# A nanobody against the helical face of CheD 2

The binder covers a mostly helical surface of the probable chemoreceptor glutamine deamidase CheD 2 from Anaeromyxobacter, where nonpolar side chains sit among histidines and charged residues. It is a 125-residue nanobody, numbered sequentially along the chain rather than by an antibody scheme. All structures and outcomes here reflect a computational model's view of the interface, and none comes from the bench.

Target sequence: MSLVTVGIGDLAVTGDPRAVIVTHGLGSCIALVAWDPGLRVGGMLHFQLPASALSPERALDAPGTFADTGIPLLFHRLYARGCRKEALVVKAAGGGSFNDRGGAFDIGRRNHAAMWRILRHARVAVVAEDVGGSRSRTVRLFLDSGRVTVQSGDQVAPL

Starting binder: QVQLVESGGGSVQAGGSLRLSCAASGTTLIRALMGWFRQAPGKEREGVAALTTIPGKTYYADSVKGRFTVSLDNAKNTVYLQMNSLKPEDTALYYCAAGNLLADGALRPEEYNYWGQGTQVTVSA

Predicted structure:
């Protein structure tokens, strides 16, 4: 088993059946996972913020930071491996809220809304979600099967 | 609302050059994929060139590779098509288009949601 760690604002795509893609510490950030069961290629993106307009220079340097730059990058890297949009199984986790201020400061909710808007416009279905609440999450994609797990504290559940 | 306005078309003799421009406005979600298409009389619209801004990649139809270059000026929100070594076969109405952020197949017209009105390019022998 080979661990591939995805940090904040980062992404990975692989077809190695021994790989497990993992991302830790999902607070208000979202992990977006895509898997092609036919080609057995998978990817994961850990994005932090909903819109690149907030920091255009950062969007050029680290496009995985934002939903509107990171999500296209993830999909195009999968396409470069031969994946087709209609064959991808897509799941998401994260988007938690961790303060009482709410509203404009609810980055988790804004991240989830941005993701949904982008995916819906592209006619990409999200087949499973573990989003919201106030839990910190770790997400794993197992390349030997396409299985996705979400861990919060000692609890691990399939996604 | 996305709006696309092409300019730069015209008539040129074979071997010449033209530069098409496409000014885009209305949304940032669509700008990740921009494409140029063309349609000659009696033929289907075909993809000519396209680019994604993230990742920064370009795509070309085999018939124009090495002669045409697509580029983007972010500051002006404008996409260009530089057409060199033009041939009579390049004569067509050229359209600028903006595609879906997650488009699969950069030269497939069905992945594009917004279209300009087109600009005519005529290449004489």
């Amino acid at each position: 088993m080979s661990l591939v760690t995805v940090g904040i604002g980062d992404l990975a795509v692989t077809g190695d059946p021994r790989a497990v893609i993992v991302t830790h510490g999902l607070g208000s950030c979202i992990a977006l996972v895509a898997w092609d069961p036919g080609l057995r290629v998978g990817g994961m993106l850990h994005f932090q913020l909903p819109a690149s307009a907030l920091s255009p220079e950062r969007a050029l340097d680290a496009p995985g930071t934002f939903a509107d730059t990171g999500i296209p990058l993830l999909f195009h890297r999968l396409y470069a491996r031969g994946c087709r949009k209609e064959a991808l199984v897509v799941k998401a986790a994260g988007g938690g809220s961790f303060n009482d201020r709410g509203g404009a400061f609810d980055i988790g909710r804004r991240n989830h809304a941005a993701m949904w808007r982008i995916l819906r416009h592209a006619r990409v279905a999200v087949v499973a979600e573990d989003v919201g609440g106030s839990r910190s999450r770790t997400v794993r994609l197992f390349l030997d099967s396409g299985r996705v797990t979400v861990q919060s504290g000692d609890q691990v559940a399939p996604l | 609302q996305v709006q696309l306005v092409e300019s730069g078309g015209g008539s040129v003799q074979a071997g010449g050059s033209l530069r098409l421009s496409c000014a885009a406005s209305g949304t940032t979600l669509i700008r990740a994929l921009m494409g140029w298409f063309r349609q000659a009389p009696g033929k289907e619209r075909e993809g000519v060139a396209a680019l994604t801004t993230i990742p920064g990649k370009t795509y070309y139809a085999d018939s124009v590779k090495g002669r045409f270059t697509v580029s983007l000026d972010n500051a002006k929100n404008t996409v260009y098509l530089q057409m060199n070594s033009l041939k009579p076969e390049d004569t067509a109405l050229y359209y600028c288009a903006a595609g879906n952020l997650l488009a699969d197949g950069a030269l497939r017209p069905e992945e594009y949601n917004y279209w300009g009105q087109g600009t005519q390019v005529t290449v004489s022998a």

Each round applies script-chosen substitutions to the baseline, the best design up to that point.

## Round 1: I to W at position 54

The binder's I54, in CDR2, rests against target P63, T69 and L73. The W form is predicted to grip the target far less tightly, and the baseline stays. The model cannot place the variant reliably; the indole ring is probably too bulky for this patch.

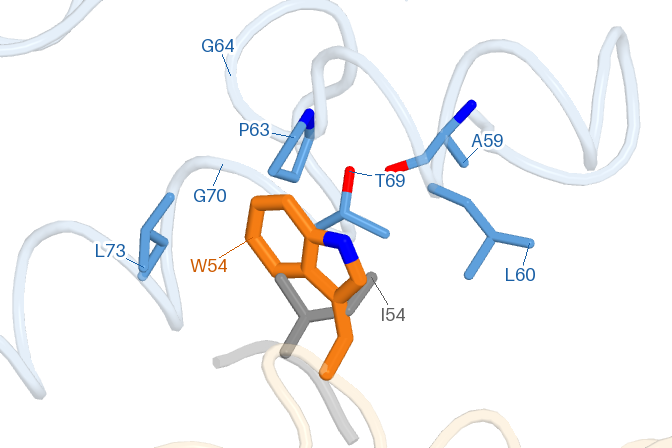
I to W at position 54, overlaid on the baseline pose near P63, T69 and L73, with the old side chain gray, the new one orange and target residues blue. The close-ups each come from a single predicted structure, whose polar contacts are dashed; only those that persist from model to model count as bonds in the text.

## Round 2: A to T at position 103

In CDR3, the binder's A103 only grazes target H76 and Y79. Introduced here, T is a predicted setback for binding and is dropped. No dependable pose emerges. So light a contact explains little, though a branched side chain may strain the loop.

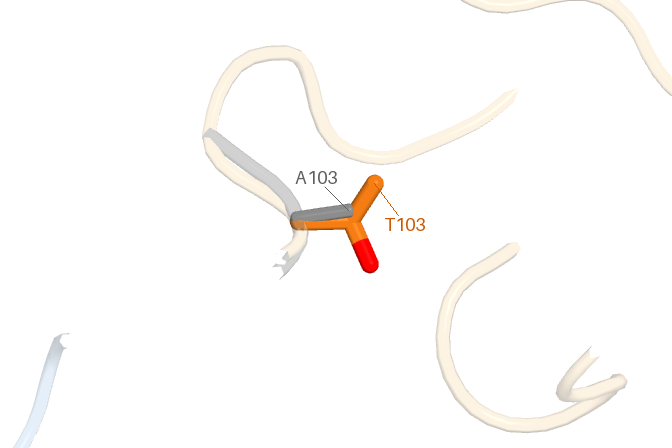
A to T at position 103, with no target residue close enough to be drawn.

## Round 3: T to N at position 52, I to P at 54, P to D at 55

In the binder's CDR2, T52 brushes target H76, I54 meets P63, T69 and L73, and P55 lies against L73 and H76. The modelled variant is likely much looser than the baseline and is set aside. Its placement is uncertain. Moving a proline could reshape the loop, and aspartate suits a leucine neighbor poorly, but the effects cannot be separated.

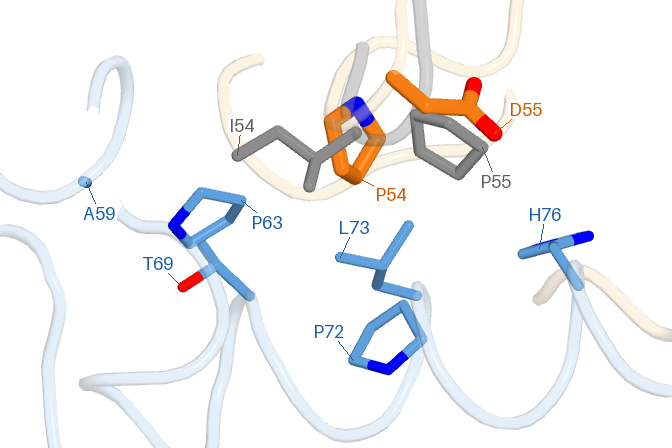
I to P at position 54 and P to D at 55, overlaid on the baseline pose near target P63, T69, L73 and H76.

## Round 4: E to I at position 111

The binder's E111, in CDR3, forms a salt bridge with target K85. Relative to the baseline, predicted binding deteriorates sharply, so E stays. The model finds no convincing arrangement, plausibly because isoleucine offers no charge to pair with the target's basic residues.

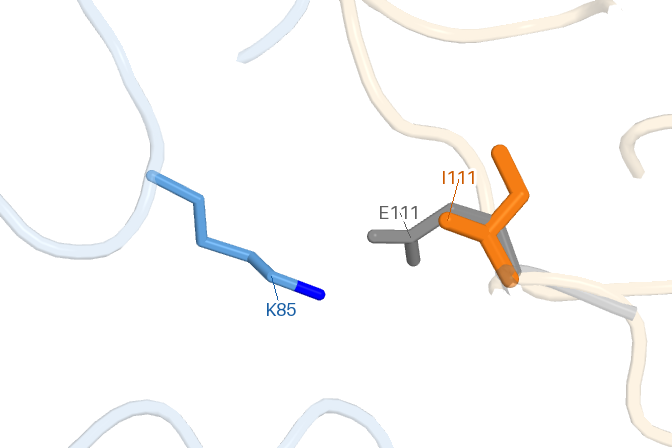
E to I at position 111, overlaid on the baseline pose beside target K85.

## Round 5: A to F at position 32, N to D at 113

Neither the binder's A32, in CDR1, nor its N113, in CDR3, has a steady target contact. If the binder takes on both substitutions, its engagement is expected to be enhanced, and this becomes the baseline.

D113 now hydrogen bonds to target H121, while F32 still has no steady partner. Binder I54 gains target L60, binder L101 loses target I118, and the bridge from binder E111 to target K85 disappears, so that particular pairing seems dispensable. The new hydrogen bond may explain the gain, but F32 could contribute indirectly.

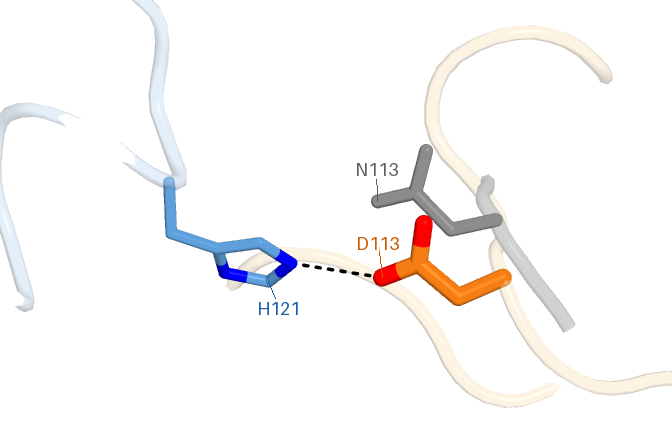
N to D at position 113, beside target H121.

## Round 6: P to H at position 55, N to A at 100, A to Q at 103

Binder P55 contacts target L73 and H76, binder N100 hydrogen bonds to target H121 and rests on A122, and binder A103 skims target H76, Y79 and K85. This form is predicted to hold the target far less tightly and is discarded. No trustworthy pose results. Alanine cannot make asparagine's side-chain hydrogen bonds, though either larger replacement could also be responsible.

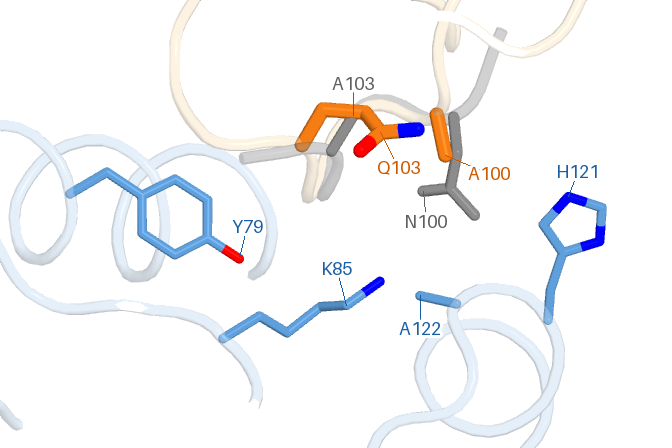
A to Q at position 103 and N to A at 100, near target Y79, K85, H121 and A122.

## Round 7: A to S at position 103

The binder's A103 lightly touches target H76, Y79 and K85. In this binder, S is a neutral change for predicted binding, and the baseline keeps A. Serine still grazes H76 and Y79, apparently small enough to fit without adding anything.

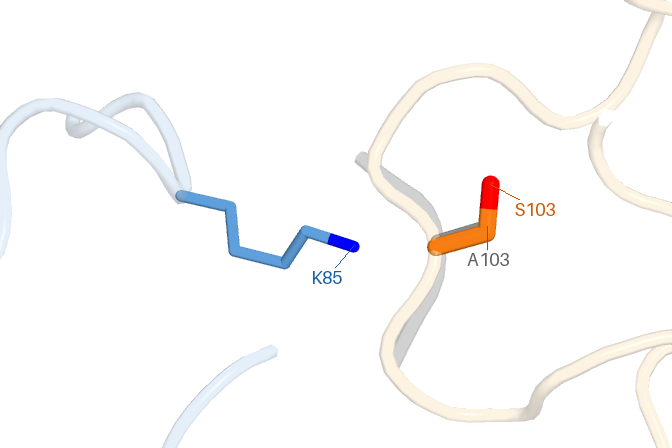
A to S at position 103, near target K85.

## Round 8: L to F at position 101, D to S at 104

Binder L101 sits on target P72 and makes a backbone hydrogen bond to H76. Binder D104 leans on target Y79, forms a salt bridge with R84 and hydrogen bonds to the K85 backbone, though it lies near the like charge of E86. The variant comes out much looser than the baseline in the prediction and is dropped. Its position is unresolved; crowding at 101, the missing charge at 104, or both may be the cause.

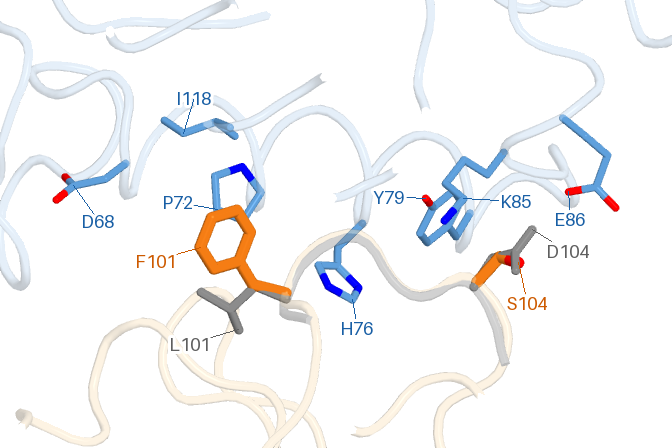
L to F at position 101 and D to S at 104, near target P72, H76, Y79, K85 and E86.

## Round 9: T to S at position 52, D to F at 104

Binder T52 just reaches target H76, and binder D104 engages target Y79, R84 and K85. Against the baseline, computed binding deteriorates, so neither substitution is kept.

S52 has no steady contact. F104 lies against target Y79 and R84 but forms neither the salt bridge nor the hydrogen bond. In CDR2, I54 trades target L60 for P72, and P55 loses target L73. Nonpolar contact at 104 seems a poor exchange for polar bonds, although the CDR2 shift may also matter.

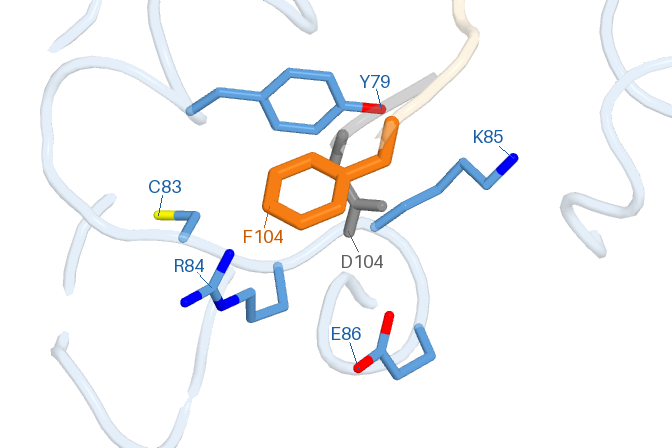
D to F at position 104, near target Y79, R84, K85 and E86.

## Round 10: L to E at position 102, A to Y at 103

Binder L102 nestles among target I71, P72, F75 and A122, with a backbone hydrogen bond to Y79. Binder A103 grazes target H76, Y79 and K85. With both substitutions, engagement is expected to be severely impaired, and the baseline stands. The model settles on no clear pose. Burying a carboxylate among nonpolar residues is probably costly, and tyrosine may crowd the loop.

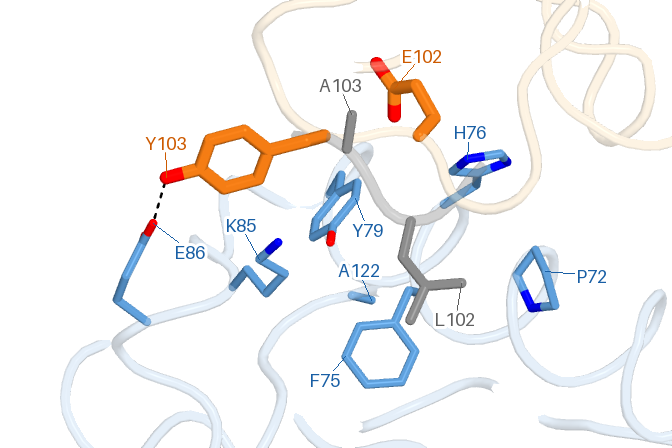
L to E at position 102 and A to Y at 103, near target P72, F75, H76, Y79 and A122.

## Round 11: L to F at positions 101 and 102, D to S at 104

The binder's two leucines cover the patch around target P72, and its D104 pairs with target R84. This form is predicted to grip far more weakly and is not kept. It cannot be placed with confidence. Because the other two substitutions already fare badly together in round 8, this says little about F102 itself.

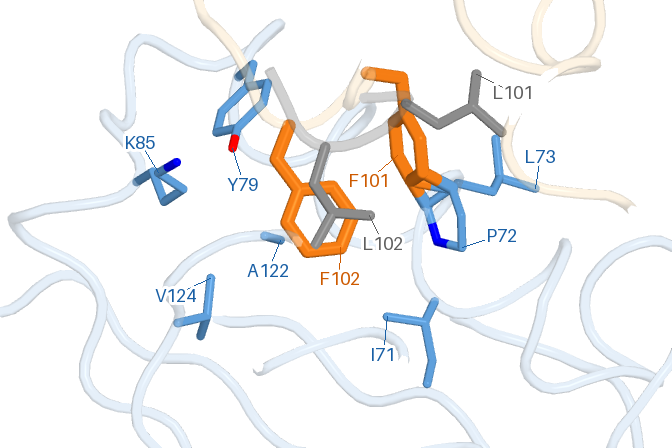
L to F at positions 101 and 102, near target I71, P72, L73, Y79 and A122.

## Round 12: A to L at position 103

Binder A103 has only glancing contact with target H76, Y79 and K85. Introduced alone, L is a large predicted setback, so A remains.

Leucine still only skims H76 and Y79. Meanwhile binder I54 loses target L60, binder N100 loses its hydrogen bond to the target H121 backbone, and binder D104 loses its bridge to target R84. The extra bulk appears to unsettle the surrounding interface.

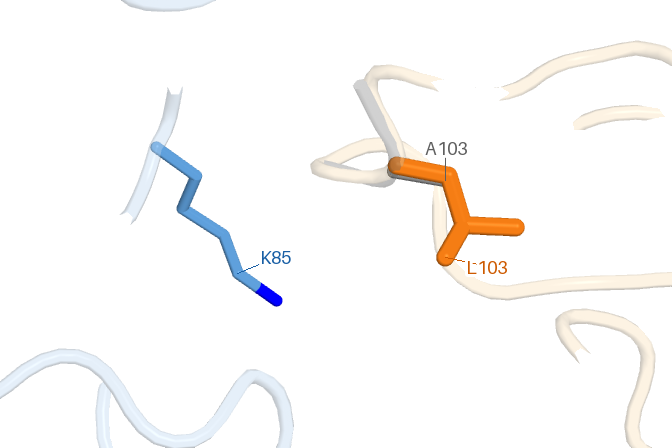
A to L at position 103, near target K85.

## Round 13: R to L at position 31, L to I at 102, A to S at 103

Binder R31, in CDR1, has no steady target contact. Binder L102 occupies the patch of target I71, P72, F75 and A122, and binder A103 brushes target H76, Y79 and K85. The modelled variant is likely much tighter than the baseline and replaces it.

L31 now rests against target D68. I102 gives up I71 but keeps the rest of the patch and the backbone hydrogen bond to target Y79, while S103 touches only lightly. Since serine alone is neutral in round 7, the gain probably involves added contact at 31, a better shape at 102, or both.

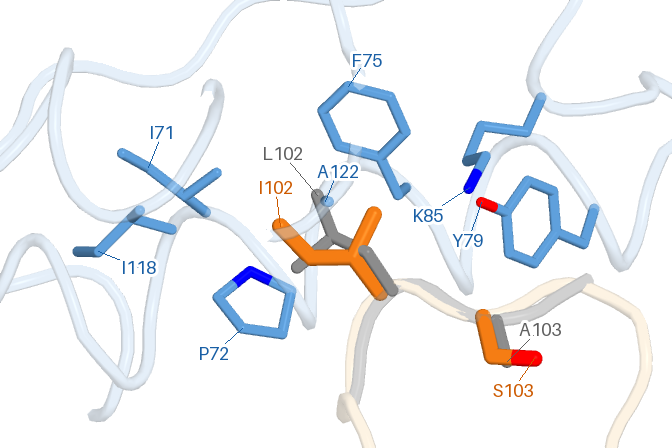
L to I at position 102 and A to S at 103, near target I71, P72, F75, Y79 and A122.

## Round 14: G to D at position 105

The binder's G105, in CDR3, makes no steady contact with the target. Relative to the baseline, predicted binding improves, and D is carried forward.

D105 just reaches target R84, while binder N100 loses some nonpolar contact with target H121. No new salt bridge appears, so the reason is uncertain: the acid may complement the nearby arginine, or replacing glycine may steady the loop.

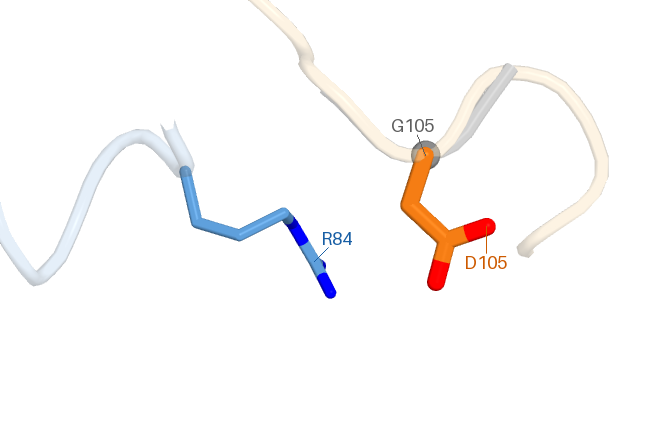
G to D at position 105, beside target R84.

## Round 15: S to W at position 103

Binder S103 skims target H76 and Y79. If the binder takes on W, its engagement is expected to be greatly impaired, so S stays.

Tryptophan does settle against H76. However, binder L31 leaves target D68, binder N100 loses its bond to the target H121 backbone, and binder I102 loses its backbone bond to target Y79. As with leucine, bulk here seems to displace more valuable contacts.

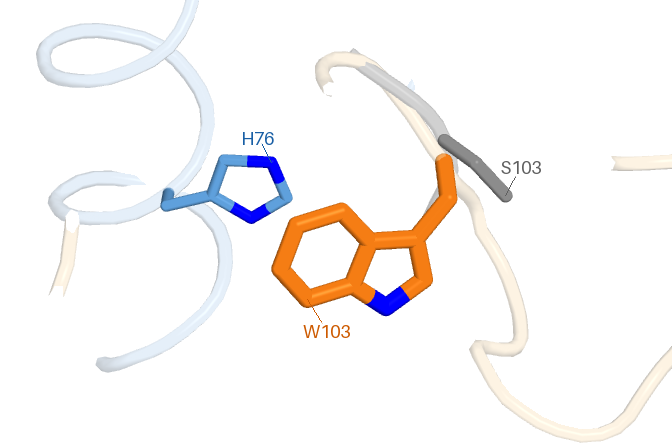
S to W at position 103, beside target H76.

## Round 16: E to K at position 110

The binder's E110, in CDR3, makes marginal contact with target R123. The K form is predicted to grip just as tightly, and the baseline is unchanged. K110 has no steady partner, and binder N100 regains its nonpolar contact with target H121. Tolerance of a charge reversal suggests that this position is peripheral.

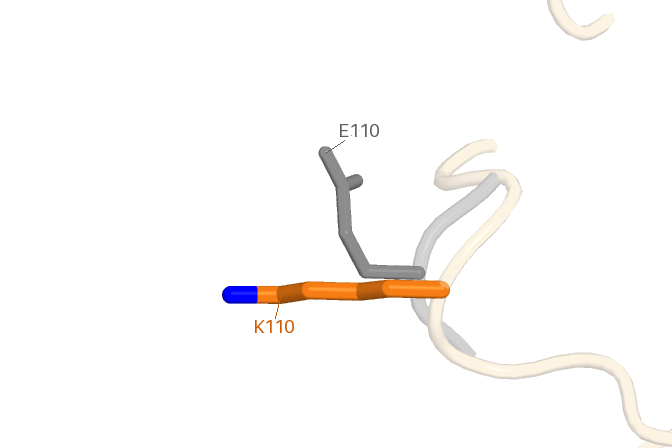
E to K at position 110, with no target residue close enough to be drawn.

## Round 17: S to V at position 103, D to S at 113

Binder S103 grazes target H76 and Y79, and binder D113 hydrogen bonds to target H121. Together, the substitutions are a major predicted setback and are dropped.

V103 touches as lightly as serine, and S113 loses H121. Binder I102 also loses its backbone bond to target Y79, and binder D104 its bridge to target R84. Branching at 103 may disturb the loop, as suspected for threonine, but the shortened side chain at 113 could share the blame.

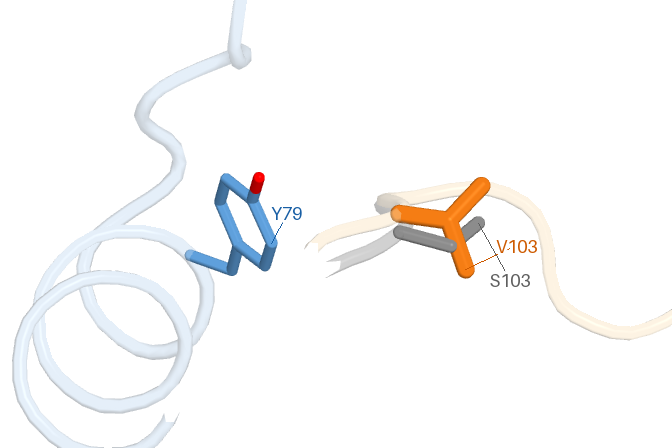
S to V at position 103, near target Y79.

## Round 18: I to F at positions 54 and 102, D to S at 104

Binder I54 contacts target L60, P63 and T69. Binder I102 sits among target P72, F75 and A122, and binder D104 engages target Y79, R84 and K85. The variant is computed to be much looser than the baseline, which is retained. No reliable pose is found. The rings may overfill sites suited to aliphatic side chains, and serine removes a charge, but none of these effects is isolated.

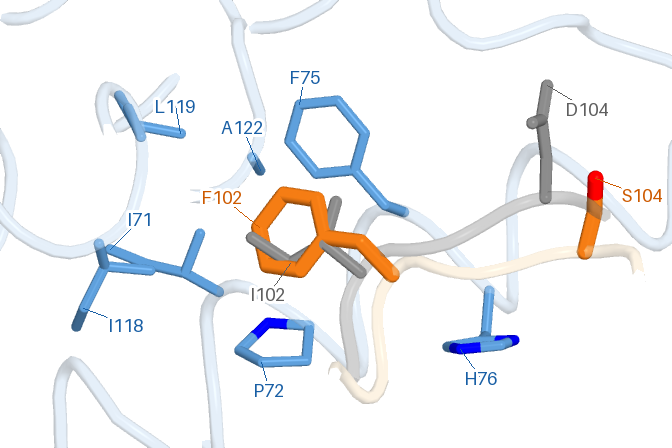
I to F at position 102 and D to S at 104, near target I71, P72, F75, H76 and A122.

## The resulting design

The best design is the one from round 14, carrying L31, F32, I102, S103, D105 and D113. It is predicted to bind far better than the starting binder, with a confidently modelled interface.

Final binder: QVQLVESGGGSVQAGGSLRLSCAASGTTLILFLMGWFRQAPGKEREGVAALTTIPGKTYYADSVKGRFTVSLDNAKNTVYLQMNSLKPEDTALYYCAAGNLISDDALRPEEYDYWGQGTQVTVSA

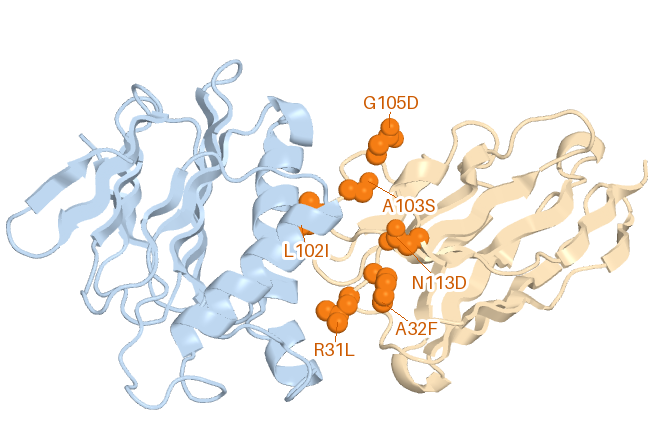
The whole final complex, with the target pale blue, the binder pale orange and side chains that differ from the start as orange spheres.

## What this target wants from a binder

The predictions favor medium-sized nonpolar side chains on the helical face. Binder L101 and I102 cover target P72, F75 and A122, with backbone hydrogen bonds to H76 and Y79. Binder I54 and P55 cover target L60, P63, T69, L73 and H76, and binder L31 adds contact with target D68.

Around that core, they favor acidic and polar partners. Binder D104 pairs with target R84 and the K85 backbone, with binder D105 nearby. Binder N100 and D113 hydrogen bond to target H121. Binder E111 ends up paired with target R123, so its charge seems to matter more than which partner it finds.

Binder position 103 is best kept as A or S, since every variant with something larger there is predicted to bind worse. The predictions also argue against tryptophan at 54 and isoleucine at 111. On weaker evidence, drawn only from combined substitutions, avoid aromatic rings at 101 and 102, a charge at 102, and loss of the polar groups at 100, 104 and 113.